Target, a gene transfer agent protein from Roseovarius: MNISDVMARLAAEVPELGGRIDGGRAFVDLIRSKKLPAQSVAAYVFPSGIQGGRPDAASGVFSQMLTHRTSVVIFAQSFDRTGAASLDKIDQFLMRVVRALAGWAPGDEVGVFRFERGQLMSSGAGVLAYQLDFSIDDQLRILS

Starting nanobody: EVQLVESGGGLVQAGGSLRLSCVASGINLGNKIMAWYRQPPGNERDWVATILRDFQAYADSVKGRFTVSRDNAKNTLYLQMNSLEPEDTATYYCWDLLGNIWGQGTLVTVSS

Predicted complex (target, then binder):
Amino acid sequence: MNISDVMARLAAEVPELGGRIDGGRAFVDLIRSKKLPAQSVAAYVFPSGIQGGRPDAASGVFSQMLTHRTSVVIFAQSFDRTGAASLDKIDQFLMRVVRALAGWAPGDEVGVFRFERGQLMSSGAGVLAYQLDFSIDDQLRILS
Amino acid sequence: EVQLVESGGGLVQAGGSLRLSCVASGINLGNKIMAWYRQPPGNERDWVATILRDFQAYADSVKGRFTVSRDNAKNTLYLQMNSLEPEDTATYYCWDLLGNIWGQGTLVTVSS
Repeated sequence: MNISDVMARLAAEVPELGGRIDGGRAFVDLIRSKKLPAQSVAAYVFPSGIQGGRPDAASGVFSQMLTHRTSVVIFAQSFDRTGAASLDKIDQFLMRVVRALAGWAPGDEVGVFRFERGQLMSSGAGVLAYQLDFSIDDQLRILS
Repeated sequence: EVQLVESGGGLVQAGGSLRLSCVASGINLGNKIMAWYRQPPGNERDWVATILRDFQAYADSVKGRFTVSRDNAKNTLYLQMNSLEPEDTATYYCWDLLGNIWGQGTLVTVSS
């Protein structure tokens, strides 16, 4: 699974992002700069964990399911000073992001992404930030 | 009222350890993008570490020595600082990114 494939999928399926889709390094740079994204929406995609399942080590073959977690953090600026219209638009927008990834298979030999959870991270300074978490299973095999 | 209160700073010898705490009131830290910054004497604030649920990132100067963590039951952000060096001397601040809320800071002095 490749983060750049996820970014390309989002760029194709969620045109409202306007190409404002960056990886984890850009997310860290945003934080270091103490600046919020200047555009109306921006997405940051990064790997957020790997979980090993129960291993099977019988008879010289090691096999283990790995669950790869991927997070999409979306910053959205409010264009309505009351915030109400932005909240309505953000829900529909978030569901388009979810639909772009949930059930999508980035390759023939890997599983499909599952949507795990979405959570409002914070709001302030006219900005909303949501984290959407996805996972996909992959098989680790080691021959002895 | 929303407040972040840092504590745990002090004087420590080089090679020592300290654990900083940032206790929040008026907000729940569990789902916030939080960061630690430090301000060396006479300098601007420098980024130290960021935590977002399971995502953590560190400045190159502290990687392997510092660990950021969070205890949701206590609504507290931590910075575990090991193998301290004199250049780690600074006032340390916690920061709520989107709320743009800073704590008052806690001074760490590392003597050689």

The site combines a target helix carrying Phe27, Val28 and Ile31, the loop after it, and strands bearing Phe46, Phe75, Met121 and Gln131. Numbering runs sequentially along each chain, without an antibody scheme, and every swap is in the binder. All structures and binding effects here are computed, not measured.

Problem: The first design combines Lys32His and Ile33Tyr in CDR1 with Arg53Gly and Asp54Glu in CDR2. Lys32 grazes target Met121 and Ser122, Ile33 rests on Phe27 and Phe75, and Arg53 and Asp54 form salt bridges with Asp133 and Arg69. Is tighter binding predicted?

Solution: Yes, and this becomes the running best. Tyr33 meets target Phe27, Val73 and Met121 and hydrogen-bonds to Gln131, while His32 still only grazes. Both salt bridges go, as does Arg53's like-charge approach to target Arg117, and Glu54 lies against Ser48 and Gly49. No single swap can take the credit.

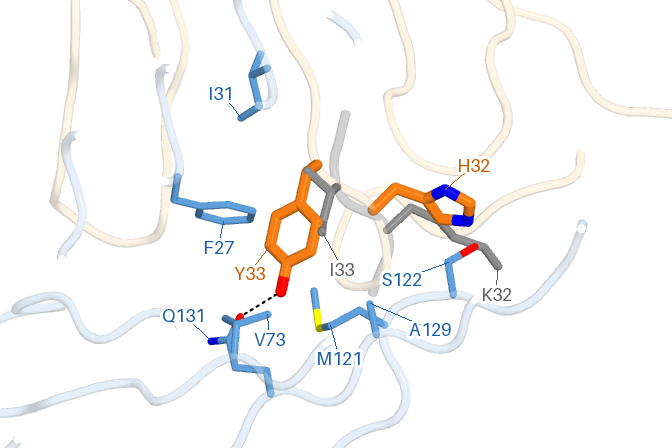
Ile33Tyr and Lys32His near target Phe27, Met121 and Gln131, with old side chains gray, new ones orange and target residues blue. Only one of the repeated predictions is pictured each time, with dashes for its possible hydrogen bonds; the text counts only contacts that most of the models share.

Problem: Leu52 in CDR2 sits against target Phe27 and Phe46. Would dropping Leu52Lys from the panel mean missing a better binder?

Solution: No, predicted binding declines sharply, and no reliable pose emerges. Burying a charge between two aromatic rings is probably costly.

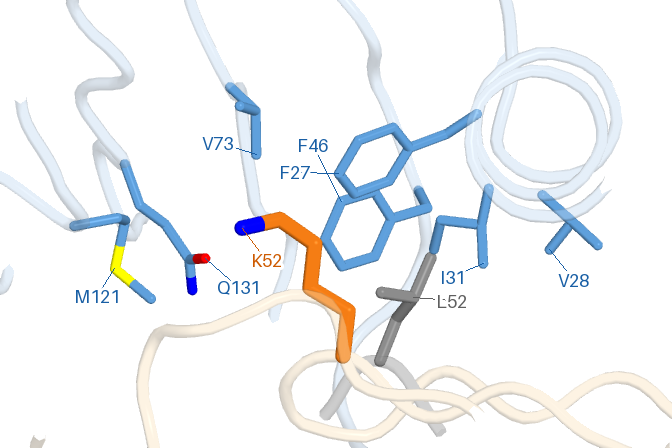
Leu52Lys overlaid on the earlier pose, near target Phe27 and Phe46.

Problem: Leu98 in CDR3 touches target Met121, Ser122 and Ala129. Should Leu98Arg count as a gain-of-binding variant?

Solution: No, a large loss is predicted, with the binder's placement uncertain. This mostly nonpolar patch seems a poor home for a long, charged side chain.

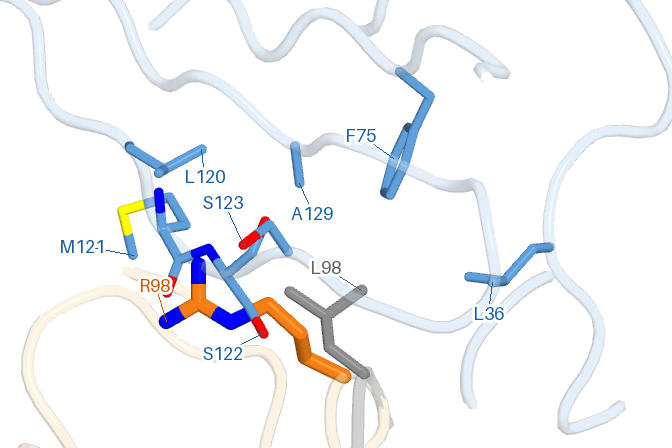
Leu98Arg overlaid on the earlier pose, near target Met121, Ser122 and Ala129.

Problem: Tyr33 contacts target Phe27, Val73 and Met121 and hydrogen-bonds to Gln131. What happens to binding with Tyr33Phe?

Solution: Predicted binding deteriorates. The ring still meets target Phe27, Val73 and Gln131, and trades Met121 for Phe46, but the hydrogen bond is gone. Binder Tyr37 also loses its bond to the backbone of target Arg32. Tyr33's hydroxyl appears to matter.

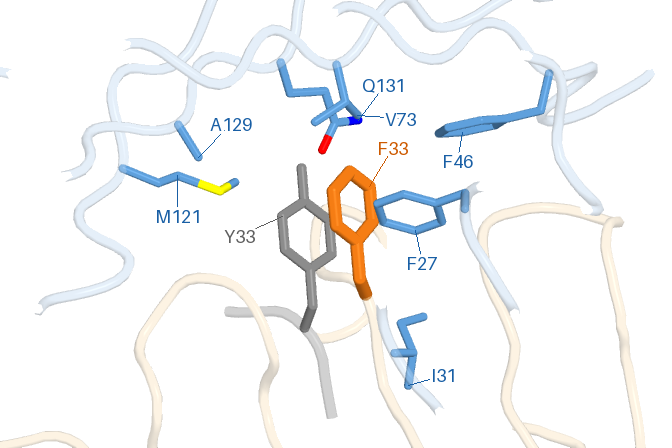
Tyr33Phe near target Phe27, Val73 and Gln131.

Problem: Tyr33Arg replaces that same ring, alongside Glu54Gln, Phe55Leu and Ala57Leu in CDR2. Glu54 touches target Ser48 and Gly49, Phe55 touches Gly24 and Val28, and Ala57 touches Val28. Does this design bind more tightly than the running best?

Solution: No, modelled binding is far weaker, without a trustworthy pose. Arginine in the nonpolar pocket is a plausible cause, but the four effects cannot be separated.

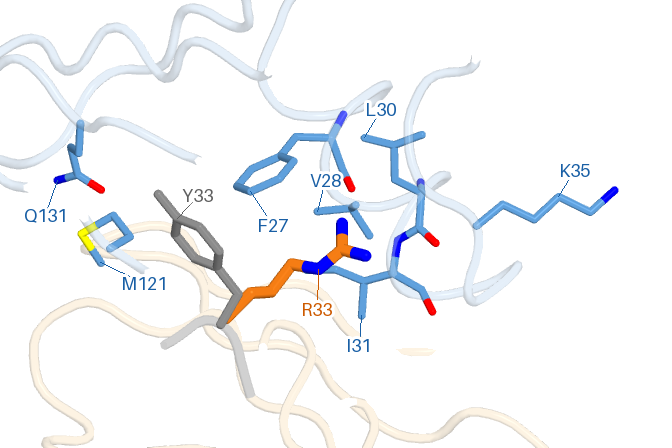
Tyr33Arg overlaid on the earlier pose, near target Phe27, Ile31 and Met121.

Problem: Tyr33Ile restores the starting residue in place of the ring that reaches target Phe27 and Gln131. Is binding up, down or flat?

Solution: Down, in the prediction, and the pose is uncertain. Isoleucine is hydrophobic but shorter, and its side chain cannot hydrogen-bond, which suggests tyrosine contributed to the first design's gain.

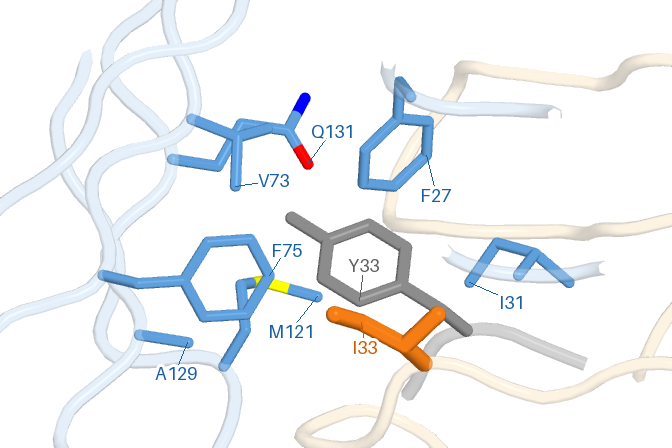
Tyr33Ile near target Phe27, Met121 and Gln131.

Problem: Leu52Tyr replaces the leucine lying against target Phe27 and Phe46 with a ring. Does it bind more tightly than the running best?

Solution: No, it is predicted to bind far less tightly and finds no dependable pose. Taken with the lysine result, this suggests the spot wants a compact, nonpolar side chain.

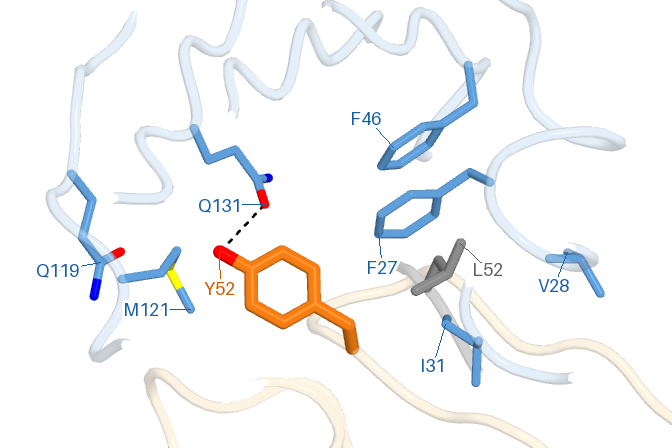
Leu52Tyr near target Phe27, Val28 and Phe46.

Problem: Leu97 in CDR3 leans on target Leu36. Would leaving out Leu97Gln mean missing a better binder?

Solution: No, computed binding falls steeply and the docking is unresolved. Glutamine is similar in size but polar, so the leucine pair probably supplies an important hydrophobic contact.

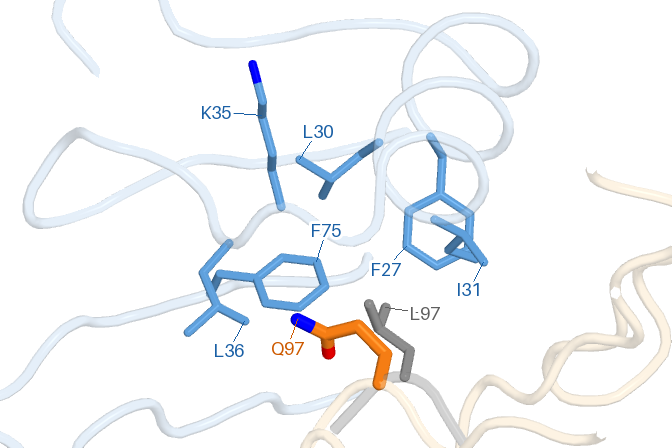
Leu97Gln near target Lys35 and Leu36.

Problem: This design carries Leu52Trp, Phe55Pro, Ala57Glu and Leu98Ile. The old residues cover target Phe27 and Phe46 (from 52), Gly24 and Val28 (from 55 and 57), and Met121, Ser122 and Ala129 (from 98). Does it gain binding?

Solution: No, it is predicted to lose a great deal, with no credible pose. Tryptophan may crowd the site and proline may distort CDR2. Leu98Ile cannot be judged in such company.

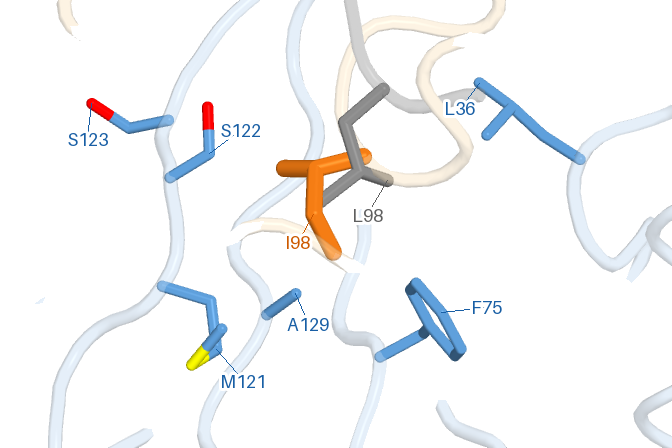
Leu98Ile near target Phe75, Met121 and Ala129.

Problem: Asn31 hydrogen-bonds to target Gln119 and touches Met121, Tyr33 bonds to Gln131, Thr50 rests on Ile31, and Phe55 covers Gly24 and Val28. What happens with Asn31Met, Tyr33Arg, Thr50Asn and Phe55Gly together?

Solution: Predicted binding deteriorates badly, leaving the pose in doubt. Removing two rings and a hydrogen-bonding amide may strip away too much at once.

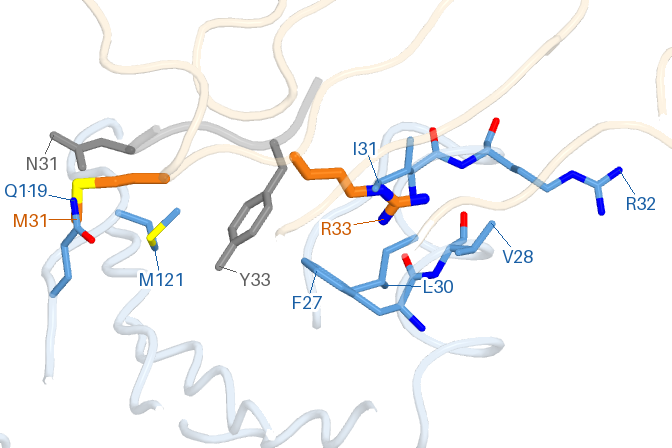
Tyr33Arg and Asn31Met overlaid on the earlier pose, near target Phe27, Gln119 and Met121.

Problem: Tyr33Ser, Phe55Ile, Ala57Glu and Leu97Thr alter residues touching target Phe27, Gly24, Val28 and Leu36, respectively. Is binding tighter than in the running best?

Solution: No, it is expected to be much weaker, and no convincing pose appears. Serine keeps a hydroxyl at 33 but probably cannot reach target Gln131, though any of the swaps could contribute.

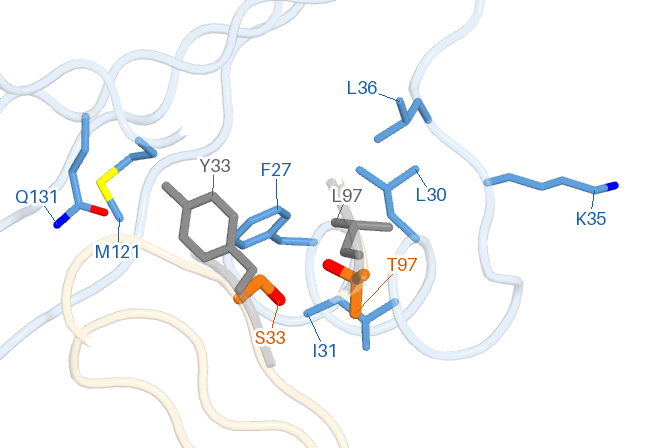
Tyr33Ser and Leu97Thr overlaid on the earlier pose, near target Phe27, Leu36 and Gln131.

Problem: Phe55 lies on target Gly24 and Val28. With Phe55Leu alone, is binding up, down or flat?

Solution: Up, in the prediction, making this the running best. Leu55 touches target Gly24 and Pro47, and binder Glu54 gains a hydrogen bond to the backbone of Gly49. The smaller side chain may let CDR2 settle closer to that strand. The earlier combination containing this swap hid its benefit.

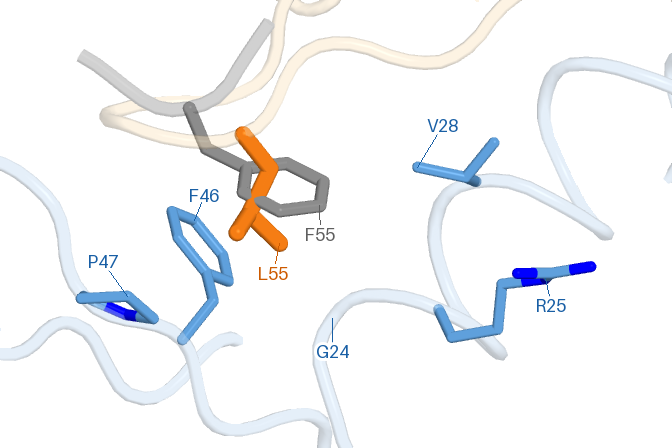
Phe55Leu near target Gly24, Val28 and Pro47.

Problem: Tyr33 bonds to target Gln131, Met34 grazes Ile31, Leu52 now meets Gly24, Phe27, Val28 and Phe46, and Leu55 touches Gly24 and Pro47. Do Tyr33Arg, Met34Trp, Leu52Tyr and Leu55Val together tighten binding?

Solution: No, predicted binding is far looser, with no settled pose. Leu52Tyr was already damaging alone, and the other swaps evidently do not rescue it.

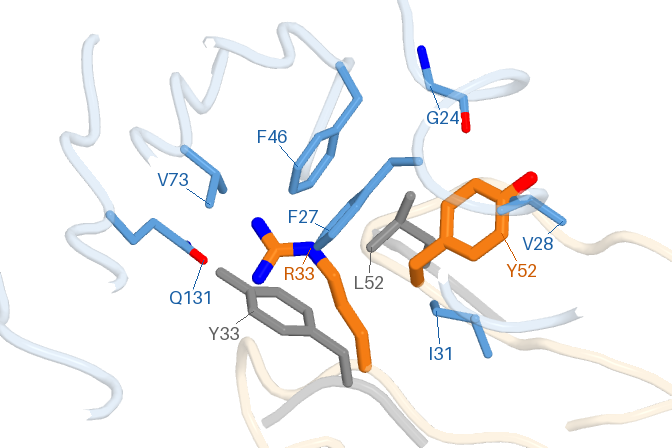
Tyr33Arg and Leu52Tyr overlaid on the earlier pose, near target Phe27, Phe46 and Gln131.

Problem: With Leu55 in place, Tyr33 touches target Phe27 and Met121 and bonds to Gln131. Would skipping Tyr33Ile in this background mean missing a better binder?

Solution: No, modelled binding drops sharply and the pose is again unreliable. The adjusted CDR2 apparently cannot make up for losing the ring and its hydroxyl.

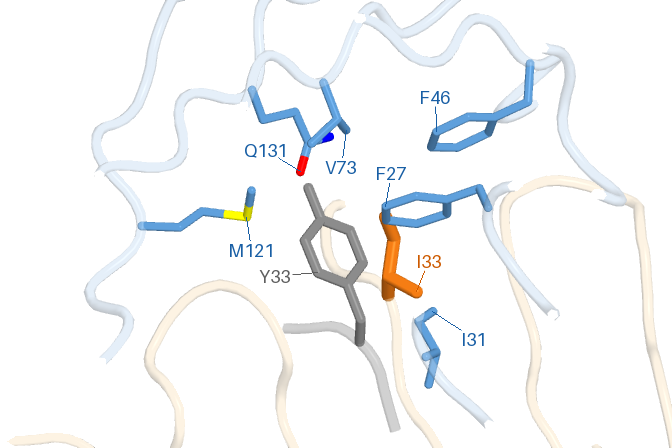
Tyr33Ile near target Phe27, Phe46 and Gln131.

Problem: Gly30 in CDR1 makes no consistent contact with the target. Is Gly30Arg a gain-of-binding variant?

Solution: Yes, a gain is predicted, and it becomes the running best. Arg30 sits near target Arg117, a like charge, which does not explain the result. Binder Tyr33 picks up target Ile31 while Ala57 leaves Val28, so the effect may be indirect, perhaps through the loop's shape.

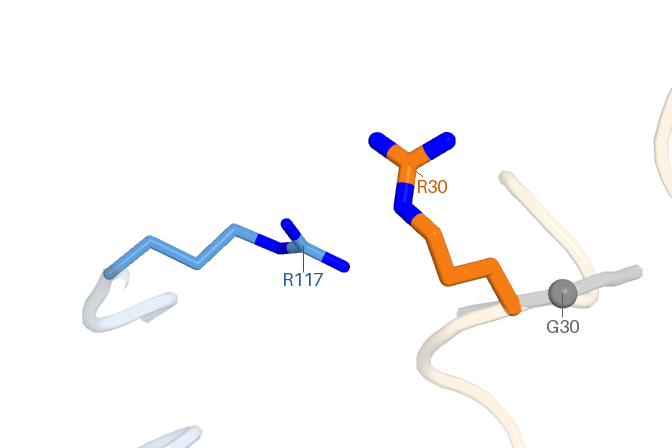
Gly30Arg near target Arg117.

Problem: Leu55 now touches only target Gly24. What happens when Leu55Phe brings back the ring?

Solution: Predicted binding deteriorates greatly. Phe55 reaches target Gly24, Arg25 and Val28, and binder Trp47, Ala57 and Leu98 add contacts. However, Leu52 loses target Gly24 and Val28, and Tyr33 loses Ile31. The larger ring seems to win peripheral contacts at the expense of central ones.

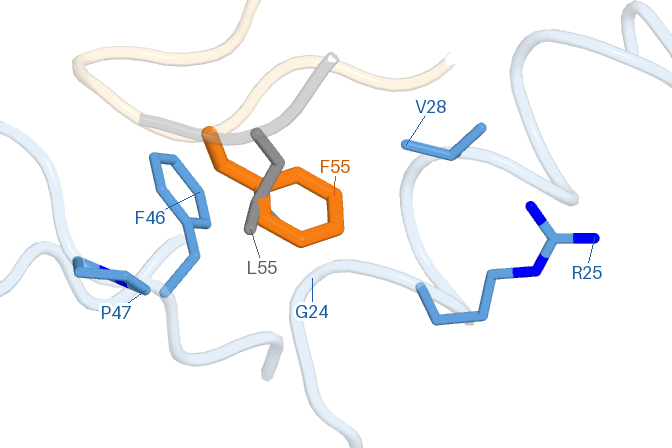
Leu55Phe near target Gly24, Arg25 and Val28.

The best design overall carries Gly30Arg, Lys32His, Ile33Tyr, Arg53Gly, Asp54Glu and Phe55Leu. It is predicted to bind far better than the start, with moderate confidence in the modelled interface.

Final nanobody: EVQLVESGGGLVQAGGSLRLSCVASGINLRNHYMAWYRQPPGNERDWVATILGELQAYADSVKGRFTVSRDNAKNTLYLQMNSLEPEDTATYYCWDLLGNIWGQGTLVTVSS

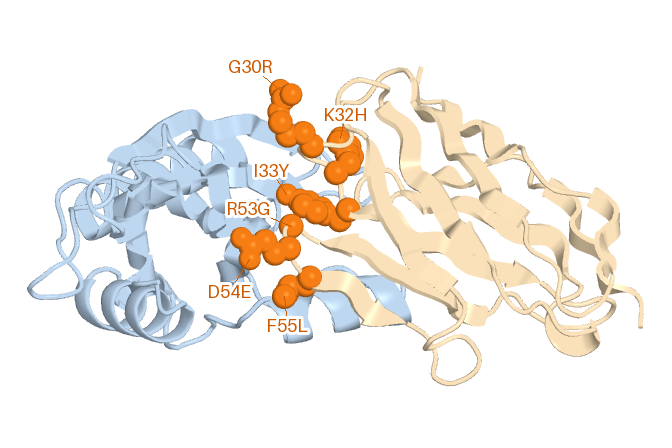
The final complex, with the target pale blue, the binder pale orange and side chains that differ from the start as orange spheres.

The predictions favor a closely fitted hydrophobic interface with a few well-placed hydrogen bonds. Binder position 33 wants tyrosine, with its ring against target Phe27 and Met121 and its hydroxyl toward Gln131. Leucine suits 52 against target Phe27 and Phe46, 97 against Leu36, and 98 against Phe75, Met121 and Ala129. At 55, leucine beats phenylalanine, apparently helping Glu54 bond to the target's backbone. Arginine is favored over glycine at 30 for unclear reasons. Framework Tyr37, Trp47 and Trp102 meet the end of the target helix and the adjoining loop, but were never varied.

The predictions argue against positive charge at 52 or 98, a polar amide at 97, bulkier rings at 52 or 55, and giving up the tyrosine at 33.